Mutating a minibinder against a Wickerhamomyces CoA-binding domain protein

The binder covered a surface made mostly of loops, where hydrophobic side chains and glycines lay among a few charged residues. The target was a CoA-binding domain-containing protein from Wickerhamomyces, possibly just one domain of it, and the binder was a helical minibinder of 63 residues. All structures and outcomes here were computed, and none was checked by experiment.

Target sequence: MSQNPAQFFSKTRQYLVVGASSNPIKFGFRVLHWYCRHSLPVIPINPSSREIHDIQTSDNVHDAWNRIVKSGVNYDGLSISFITPPNVTRDVLQSIKNDDTQLSEKIKGVWFQPGSYDSKVLQLAQELGIGSVLAYGDCILVEGESLLREASDEEAAAKF

Starting binder sequence: DIYDLIEEIIKEAFRYGKKIKNEEDKEEFFKELSKLMFEDGDEEEDLERAKNLLKLAKRLAKQ

Predicted starting complex, target first:
């Protein structure tokens, strides 16, 4: 499934949370908070709110991408956490595949929280050529810090 | 606060759940865990569900 899960993280990566929530009980809030706690650049995707956790939201991944492009910051790509039912996850991935080849080429990682994927979702991730796919059995609240440290160690080692 | 407590219990339940050896039990456990992540509940319901999932995960992981 995932061939190199630490590659979900990179020092030059922009992160998105699809299914971000303003409700502190929901995992969409807890996952967004995790990114904030680790000082990772994150955009919450939520069409129903303008701001979550003091961060401006975007309505969808395409709008977030346009915002990133306009910012002029040169990120090496996107890594996206999904906390959405499988049909919503599928629709998001399908829209990326259909709508913008530049965007699809920038997606370096996807993290499907438990319950956010099915076989069709995994097939779409493969068709998009996404190099780091974390799925069933992996939760960023549990595994994220160790993978973040592993990614940082790998980048430090690569400089020598 | 109550949200941080629920999160910590779920993280622990997740760690034990990964240790479940029986694949049907493991799949059912994570299905139930995902319902807590997506379905609406109030604080008391979610805390009780999280506690029950942790107890179940510990029991299944010992087998």
């Amino acid at each position: 499934m995932s061939q190199n899960p630490a590659q979900f993280f990179s020092k030059t990566r922009q992160y998105l949370v699809v299914g971000a929530s303003s409700n502190p009980i929901k995992f969409g809030f807890r996952v967004l908070h995790w990114y904030c706690r680790h000082s990772l650049p994150v955009i919450p995707i939520n069409p129903s709110s303008r701001e979550i956790h003091d961060i401006q939201t975007s309505d969808n991944v395409h709008d977030a991408w346009n915002r990133i492009v306009k910012s002029g910051v040169n990120y090496d790509g996107l890594s996206i956490s999904f906390i959405t039912p499988p049909n919503v996850t599928r629709d998001v991935l399908q829209s990326i595949k259909n709508d913008d080849t530049q965007l699809s080429e920038k997606i370096k990682g996807v993290w499907f929280q438990p319950g956010s994927y099915d076989s069709k979702v995994l097939q779409l991730a493969q068709e998009l050529g996404i190099g780091s796919v974390l799925a069933y059995g992996d939760c960023i609240l549990v595994e994220g810090e160790s993978l973040l440290r592993e990614a940082s160690d790998e980048e430090a080692a690569a400089k020598f | 606060d109550i949200y941080d407590l629920i999160e910590e219990i779920i993280k622990e339940a997740f760690r034990y759940g990964k240790k479940i050896k029986n694949e049907e039990d493991k799949e059912e456990f994570f299905k139930e865990l995902s319902k807590l992540m997506f379905e609406d509940g109030d604080e008391e319901e979610d805390l009780e569900r999280a506690k029950n999932l942790l107890k179940l995960a510990k029991r299944l992981a010992k087998q």

Each candidate was built from the reference, the best design up to that point, and compared with it. Mutations always refer to the binder.

The first candidate combined F14->M, M37->L and E43->I, which neither helped nor hurt predicted binding. In helix 1, M14 kept the target's P114 and C139 but traded V142 for F27. In helix 2, L37 held the target's F27 and let go of P114, which the binder's F30 and L33 picked up. I43 only grazed the target. Gains and losses may have cancelled, and the reference stayed.

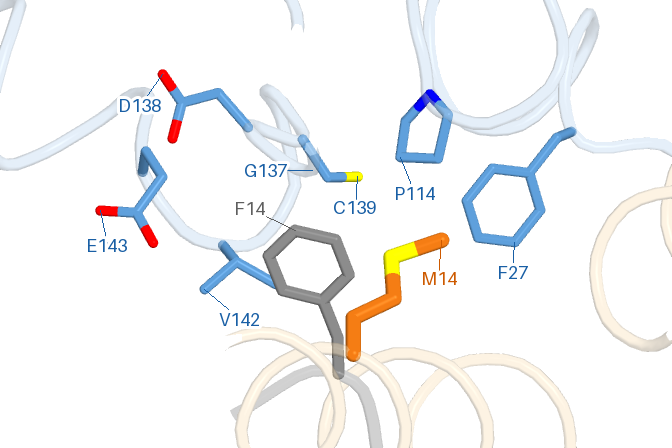
F14->M near target F27, P114, C139 and V142, with the old side chain gray, the new one orange and target residues blue. These views use one predicted model apiece and draw its polar contacts as dashes; the text follows the consensus of the predictions, so the two can differ.

Y3->L, F14->K and F38->Q together were strongly unfavorable for predicted binding. No reliable bound structure emerged. The aromatic rings had covered three target patches: P24 and I25 under Y3, P114, C139 and V142 under F14, and I83, T84, G115 and S116 under F38. Lysine and glutamine probably suited such packing poorly, though no single mutation could be blamed.

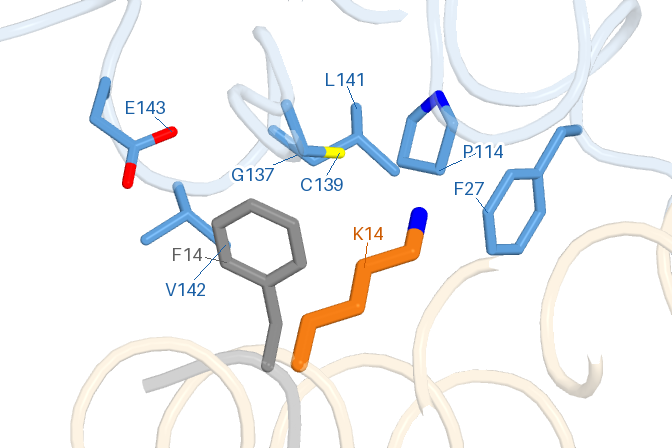
F14->K with target F27, P114, C139 and V142.

It seemed that E43->Y left modelled affinity about where it was. This helix 3 position had made no lasting contact, and tyrosine merely brushed the target's I25. A new backbone hydrogen bond from the binder's E39 to the target's K26 brought no evident gain, and the mutation was dropped.

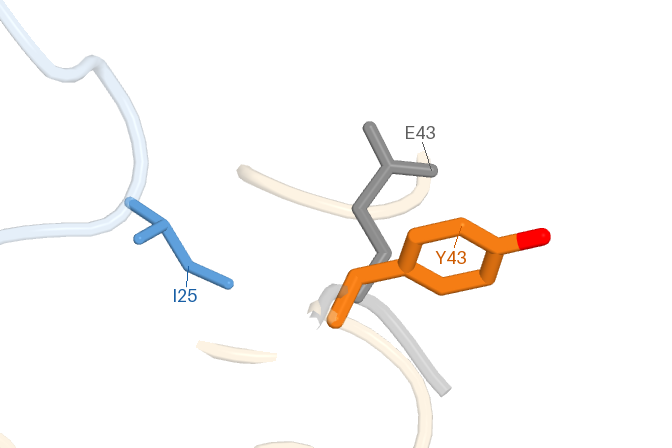
E43->Y beside target I25.

With E7->I, K18->L and F38->T in place, predicted binding fell. The complex could not be modelled with confidence. The mutations removed the charges behind E7's salt bridge to target R30 and K18's to target D138 and E143, along with the ring at 38. Any of these losses could have mattered.

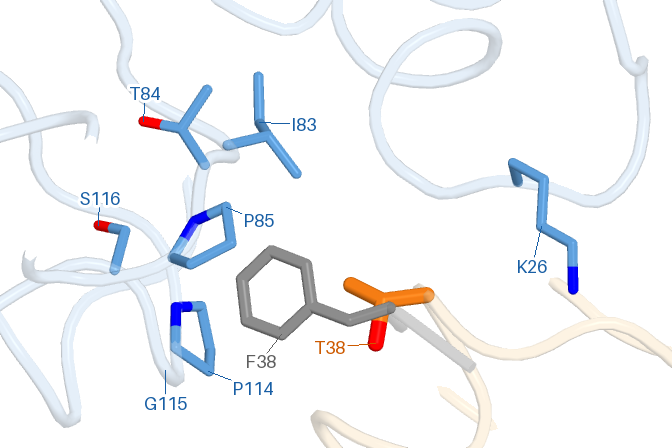
F38->T with target I83, T84, G115 and S116.

For M37->I, E43->P and D46->A, the computed verdict was beneficial. I37 packed against the target's F27 and P114 as methionine had, while P43 and A46 only skimmed I25, on which D46 had rested. The binder's R15 and D40 gained packing with target V142 and K26. A more rigid side chain at 37 or less charge near the greasy I25 may have helped. This candidate became the reference.

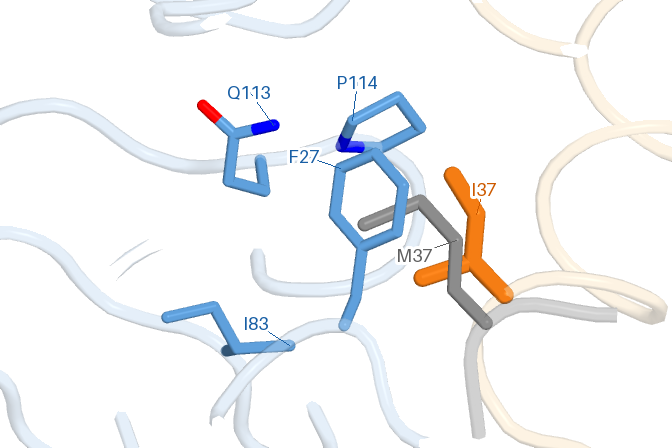
M37->I with target F27 and P114.

Next came F14->W, I37->L and G41->P, which badly hurt predicted binding. Tryptophan reached more of the target than phenylalanine, adding F27, D138, V142 and a hydrogen bond to the G137 backbone. However, L37 lost target P114, the binder's R15 lost V142, and proline restricted the loop at 41 while still hardly meeting the target. More contacts at one position did not ensure a better design.

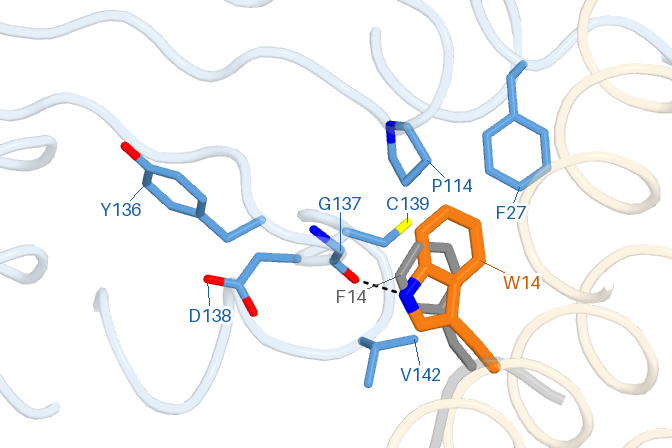
F14->W with target F27, P114, G137, D138, C139 and V142.

E7->D alone was highly unfavorable for computed binding. Aspartate kept the salt bridge to target R30 but no longer reached L141, and the binder's I10 came away from target F27. Charge was apparently not enough, and glutamate's extra methylene seemed to be needed too.

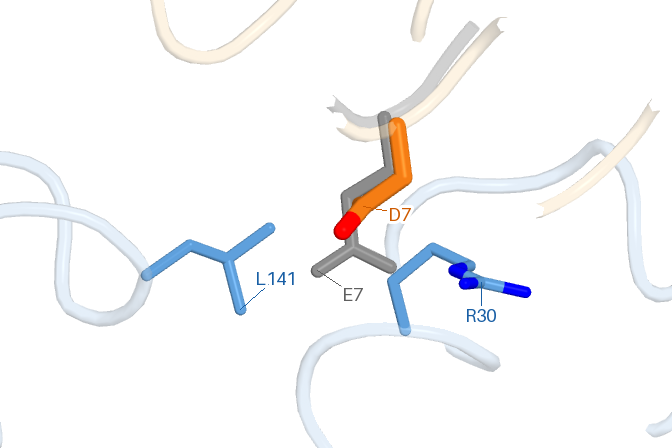
E7->D with target R30 and L141.

F30->D appeared to leave predicted affinity higher. Neither residue at this helix 2 position held a lasting contact, so the effect was probably indirect. The binder's F14 gained target F27, L33 gained P114, and F38 formed a backbone hydrogen bond to target K26, while I37 and D40 lost their packing on P114 and K26. The mutation was carried forward.

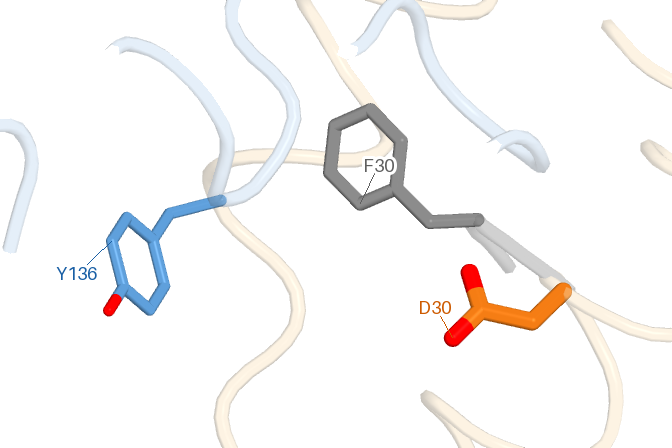
F30->D near target Y136.

With K18->L, L33->A and F38->W, modelled binding dropped. L18 still lay against target G137 but gave up the salt bridges to D138 and E143, and the short A33 scarcely reached P114. W38 retained target K26 and P85 but lost I83, T84 and G115, suggesting that the larger ring fitted less well. The reference was unchanged.

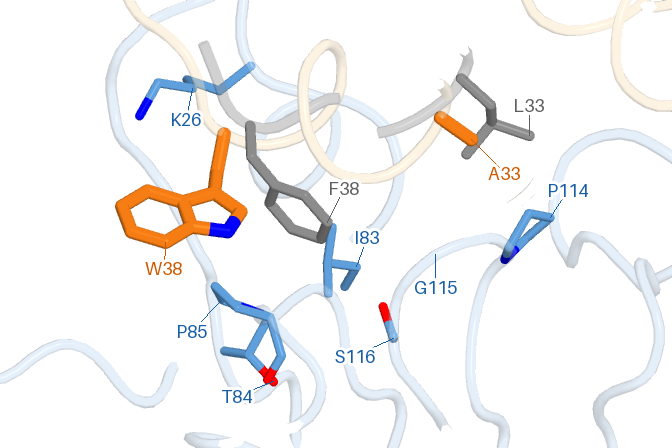
F38->W and L33->A with target K26, I83, T84, P85, P114 and G115.

The pairing of F14->I and S34->T was predicted to be beneficial. I14 kept target C139 and exchanged F27 and P114 for V142, while the binder's I37 regained P114. Threonine, with its extra methyl group, packed on target G115, which serine had only grazed. The binder's R15 and K18 lost packing on V142 and G137, but the branched side chains may have fitted more snugly overall. Both joined the reference.

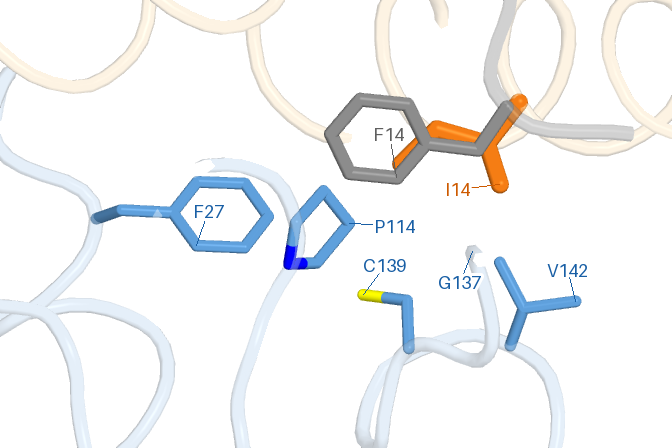
F14->I with target F27, P114, C139 and V142.

Binding was then evaluated for K18->F, G41->Y and D42->T, which helped in the prediction. F18 replaced the salt bridges to target D138 and E143 with packing against G137 and E143, plausibly because a flat ring can lie close over glycine. Loop positions 41 and 42 still only brushed target I25, and the neighboring E39 gained a backbone hydrogen bond to target K26. All three were kept, their separate contributions unknown.

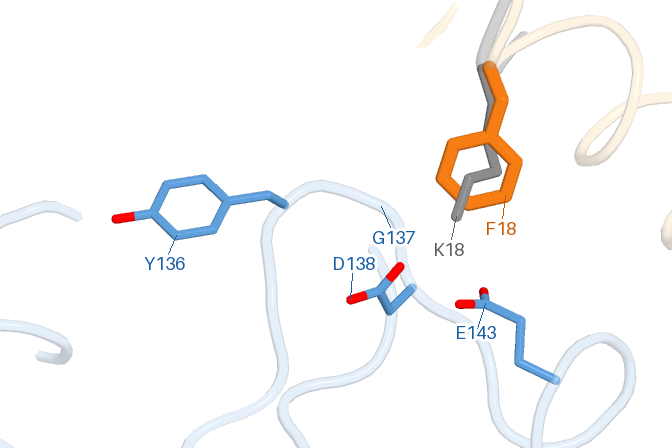
K18->F with target G137, D138 and E143.

I37->V was neutral for predicted binding. Valine, shorter by one carbon, held the target's F27 and lost P114 at no clear cost. Isoleucine remained in the reference.

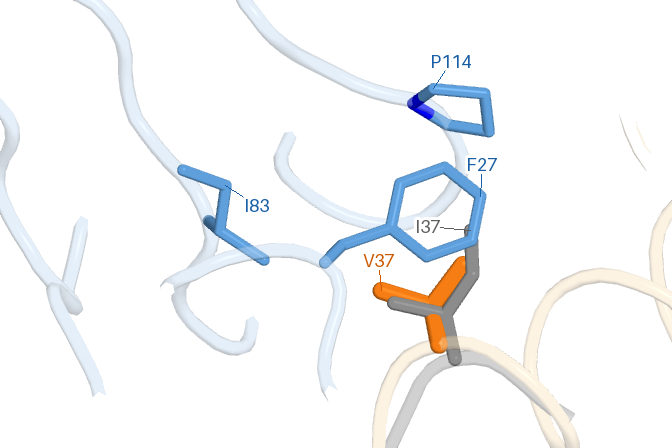
I37->V with target F27 and P114.

E7->Q seemed to leave computed affinity far lower. Glutamine is about the size of glutamate but uncharged, so the salt bridge to target R30 became a hydrogen bond, and contact with L141 disappeared. Taken with the aspartate result, this suggested that position 7 needed both charge and reach.

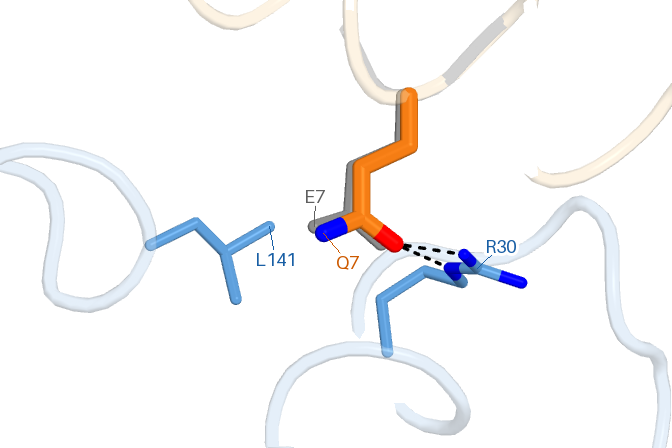
E7->Q with target R30 and L141.

With Y3->D, E7->Q and F18->Q in place, predicted binding fell sharply. D3 lost target P24, though it kept I25 and made a backbone hydrogen bond to R30. Q7 lacked the salt bridge and L141, and Q18 swapped packing for hydrogen bonds to target G137 and E143. The binder's K11 and I14 also left V142. Since Q7 had been so costly alone, the other mutations were hard to judge.

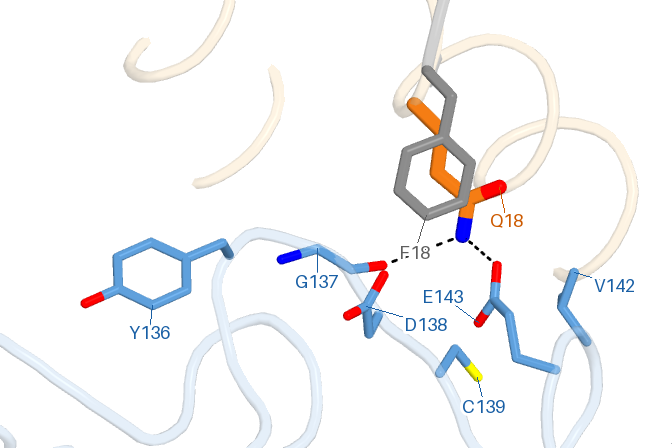
F18->Q with target G137, D138 and E143.

For I37->L, the modelled verdict was severely detrimental. Leucine kept target F27 and lost P114, but so had valine, so that loss did not explain the result. At target V142, the binder's R15 took the place of I14. Leucine branches farther from the backbone and may have shifted the fit, although it had been tolerated in the first candidate, among different neighbors.

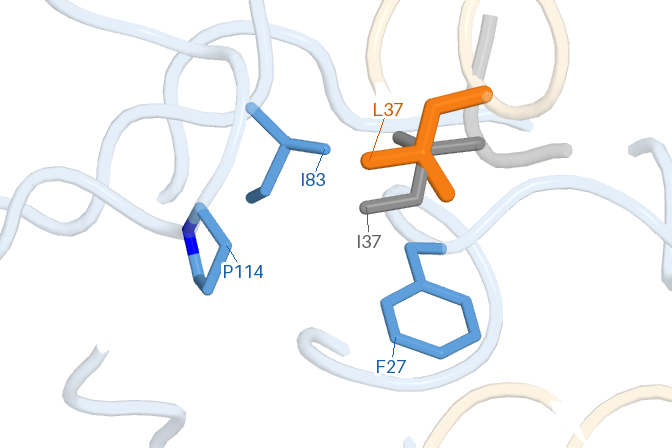
I37->L with target F27 and P114.

Combining E7->D, T34->V and F38->M greatly hurt predicted binding. With no trustworthy bound structure, the new contacts could not be read. Aspartate at 7 had already been damaging alone, which obscured any cost of losing the hydroxyl at 34 or the ring that covered target I83, T84, P85 and G115.

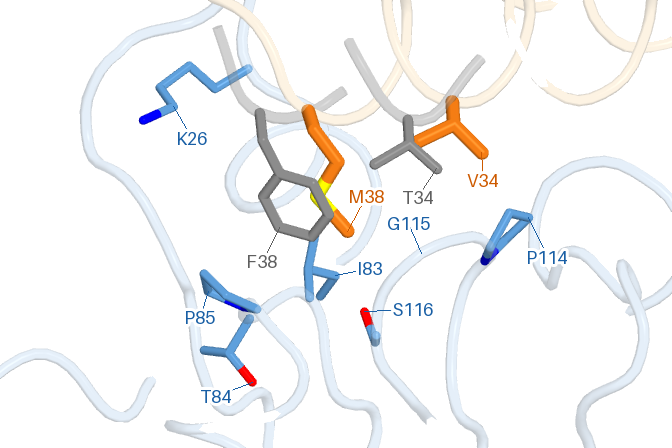
F38->M and T34->V with target I83, T84, P85 and G115.

D4->T, I14->V and K26->N were very unfavorable for computed binding. Again the binder could not be placed with confidence. Threonine removed the charge that paired D4 with target R30, and valine shortened the side chain resting on target C139 and V142. The binder's own K26 had only skimmed target Y136, so the other two mutations were likelier causes.

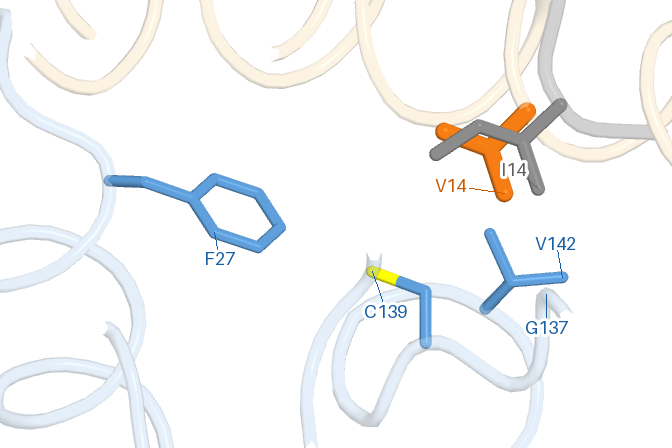
I14->V with target C139 and V142.

The best design carried F14->I, K18->F, F30->D, S34->T, M37->I, G41->Y, D42->T, E43->P and D46->A. It was predicted to bind far better than the start, with a confidently modelled interface.

Final binder sequence: DIYDLIEEIIKEAIRYGFKIKNEEDKEEFDKELTKLIFEDYTPEEALERAKNLLKLAKRLAKQ

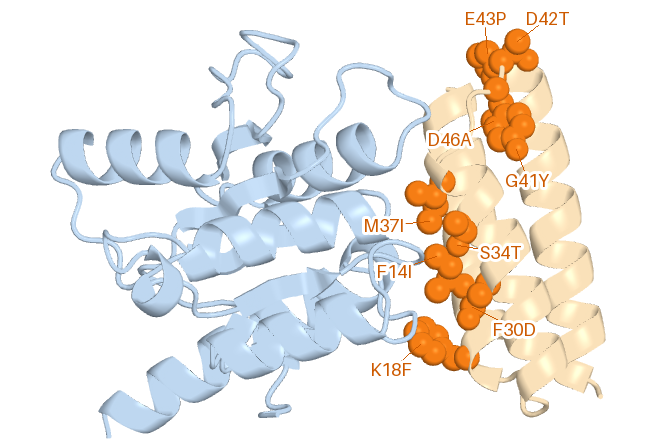
The final complex, with the target pale blue, the binder pale orange and side chains that differ from the start as orange spheres.

Against this target, the predictions favored broad hydrophobic packing flanked by acidic side chains. The clearest preference was for glutamate at binder position 7, pairing with target R30 and reaching L141. The binder's D4 also paired with R30, and D40 with target K26. Packing came from Y3 on target P24 and I25, I10 on F27, K11 on L141 and V142, I14 on C139 and V142, F18 on G137 and E143, and L33 on P114. Position 37 favored isoleucine or valine against target F27, and aspartate was preferred to phenylalanine at 30, despite making no steady contact. Position 43, at the rim, tolerated varied side chains.

The predictions argued against shortening or neutralizing E7, and against leucine at 37 in the final setting. Phenylalanine also seemed worth keeping at 38, over the target's I83 to P85 loop and G115. Every candidate that replaced it fared worse, though each carried other mutations as well.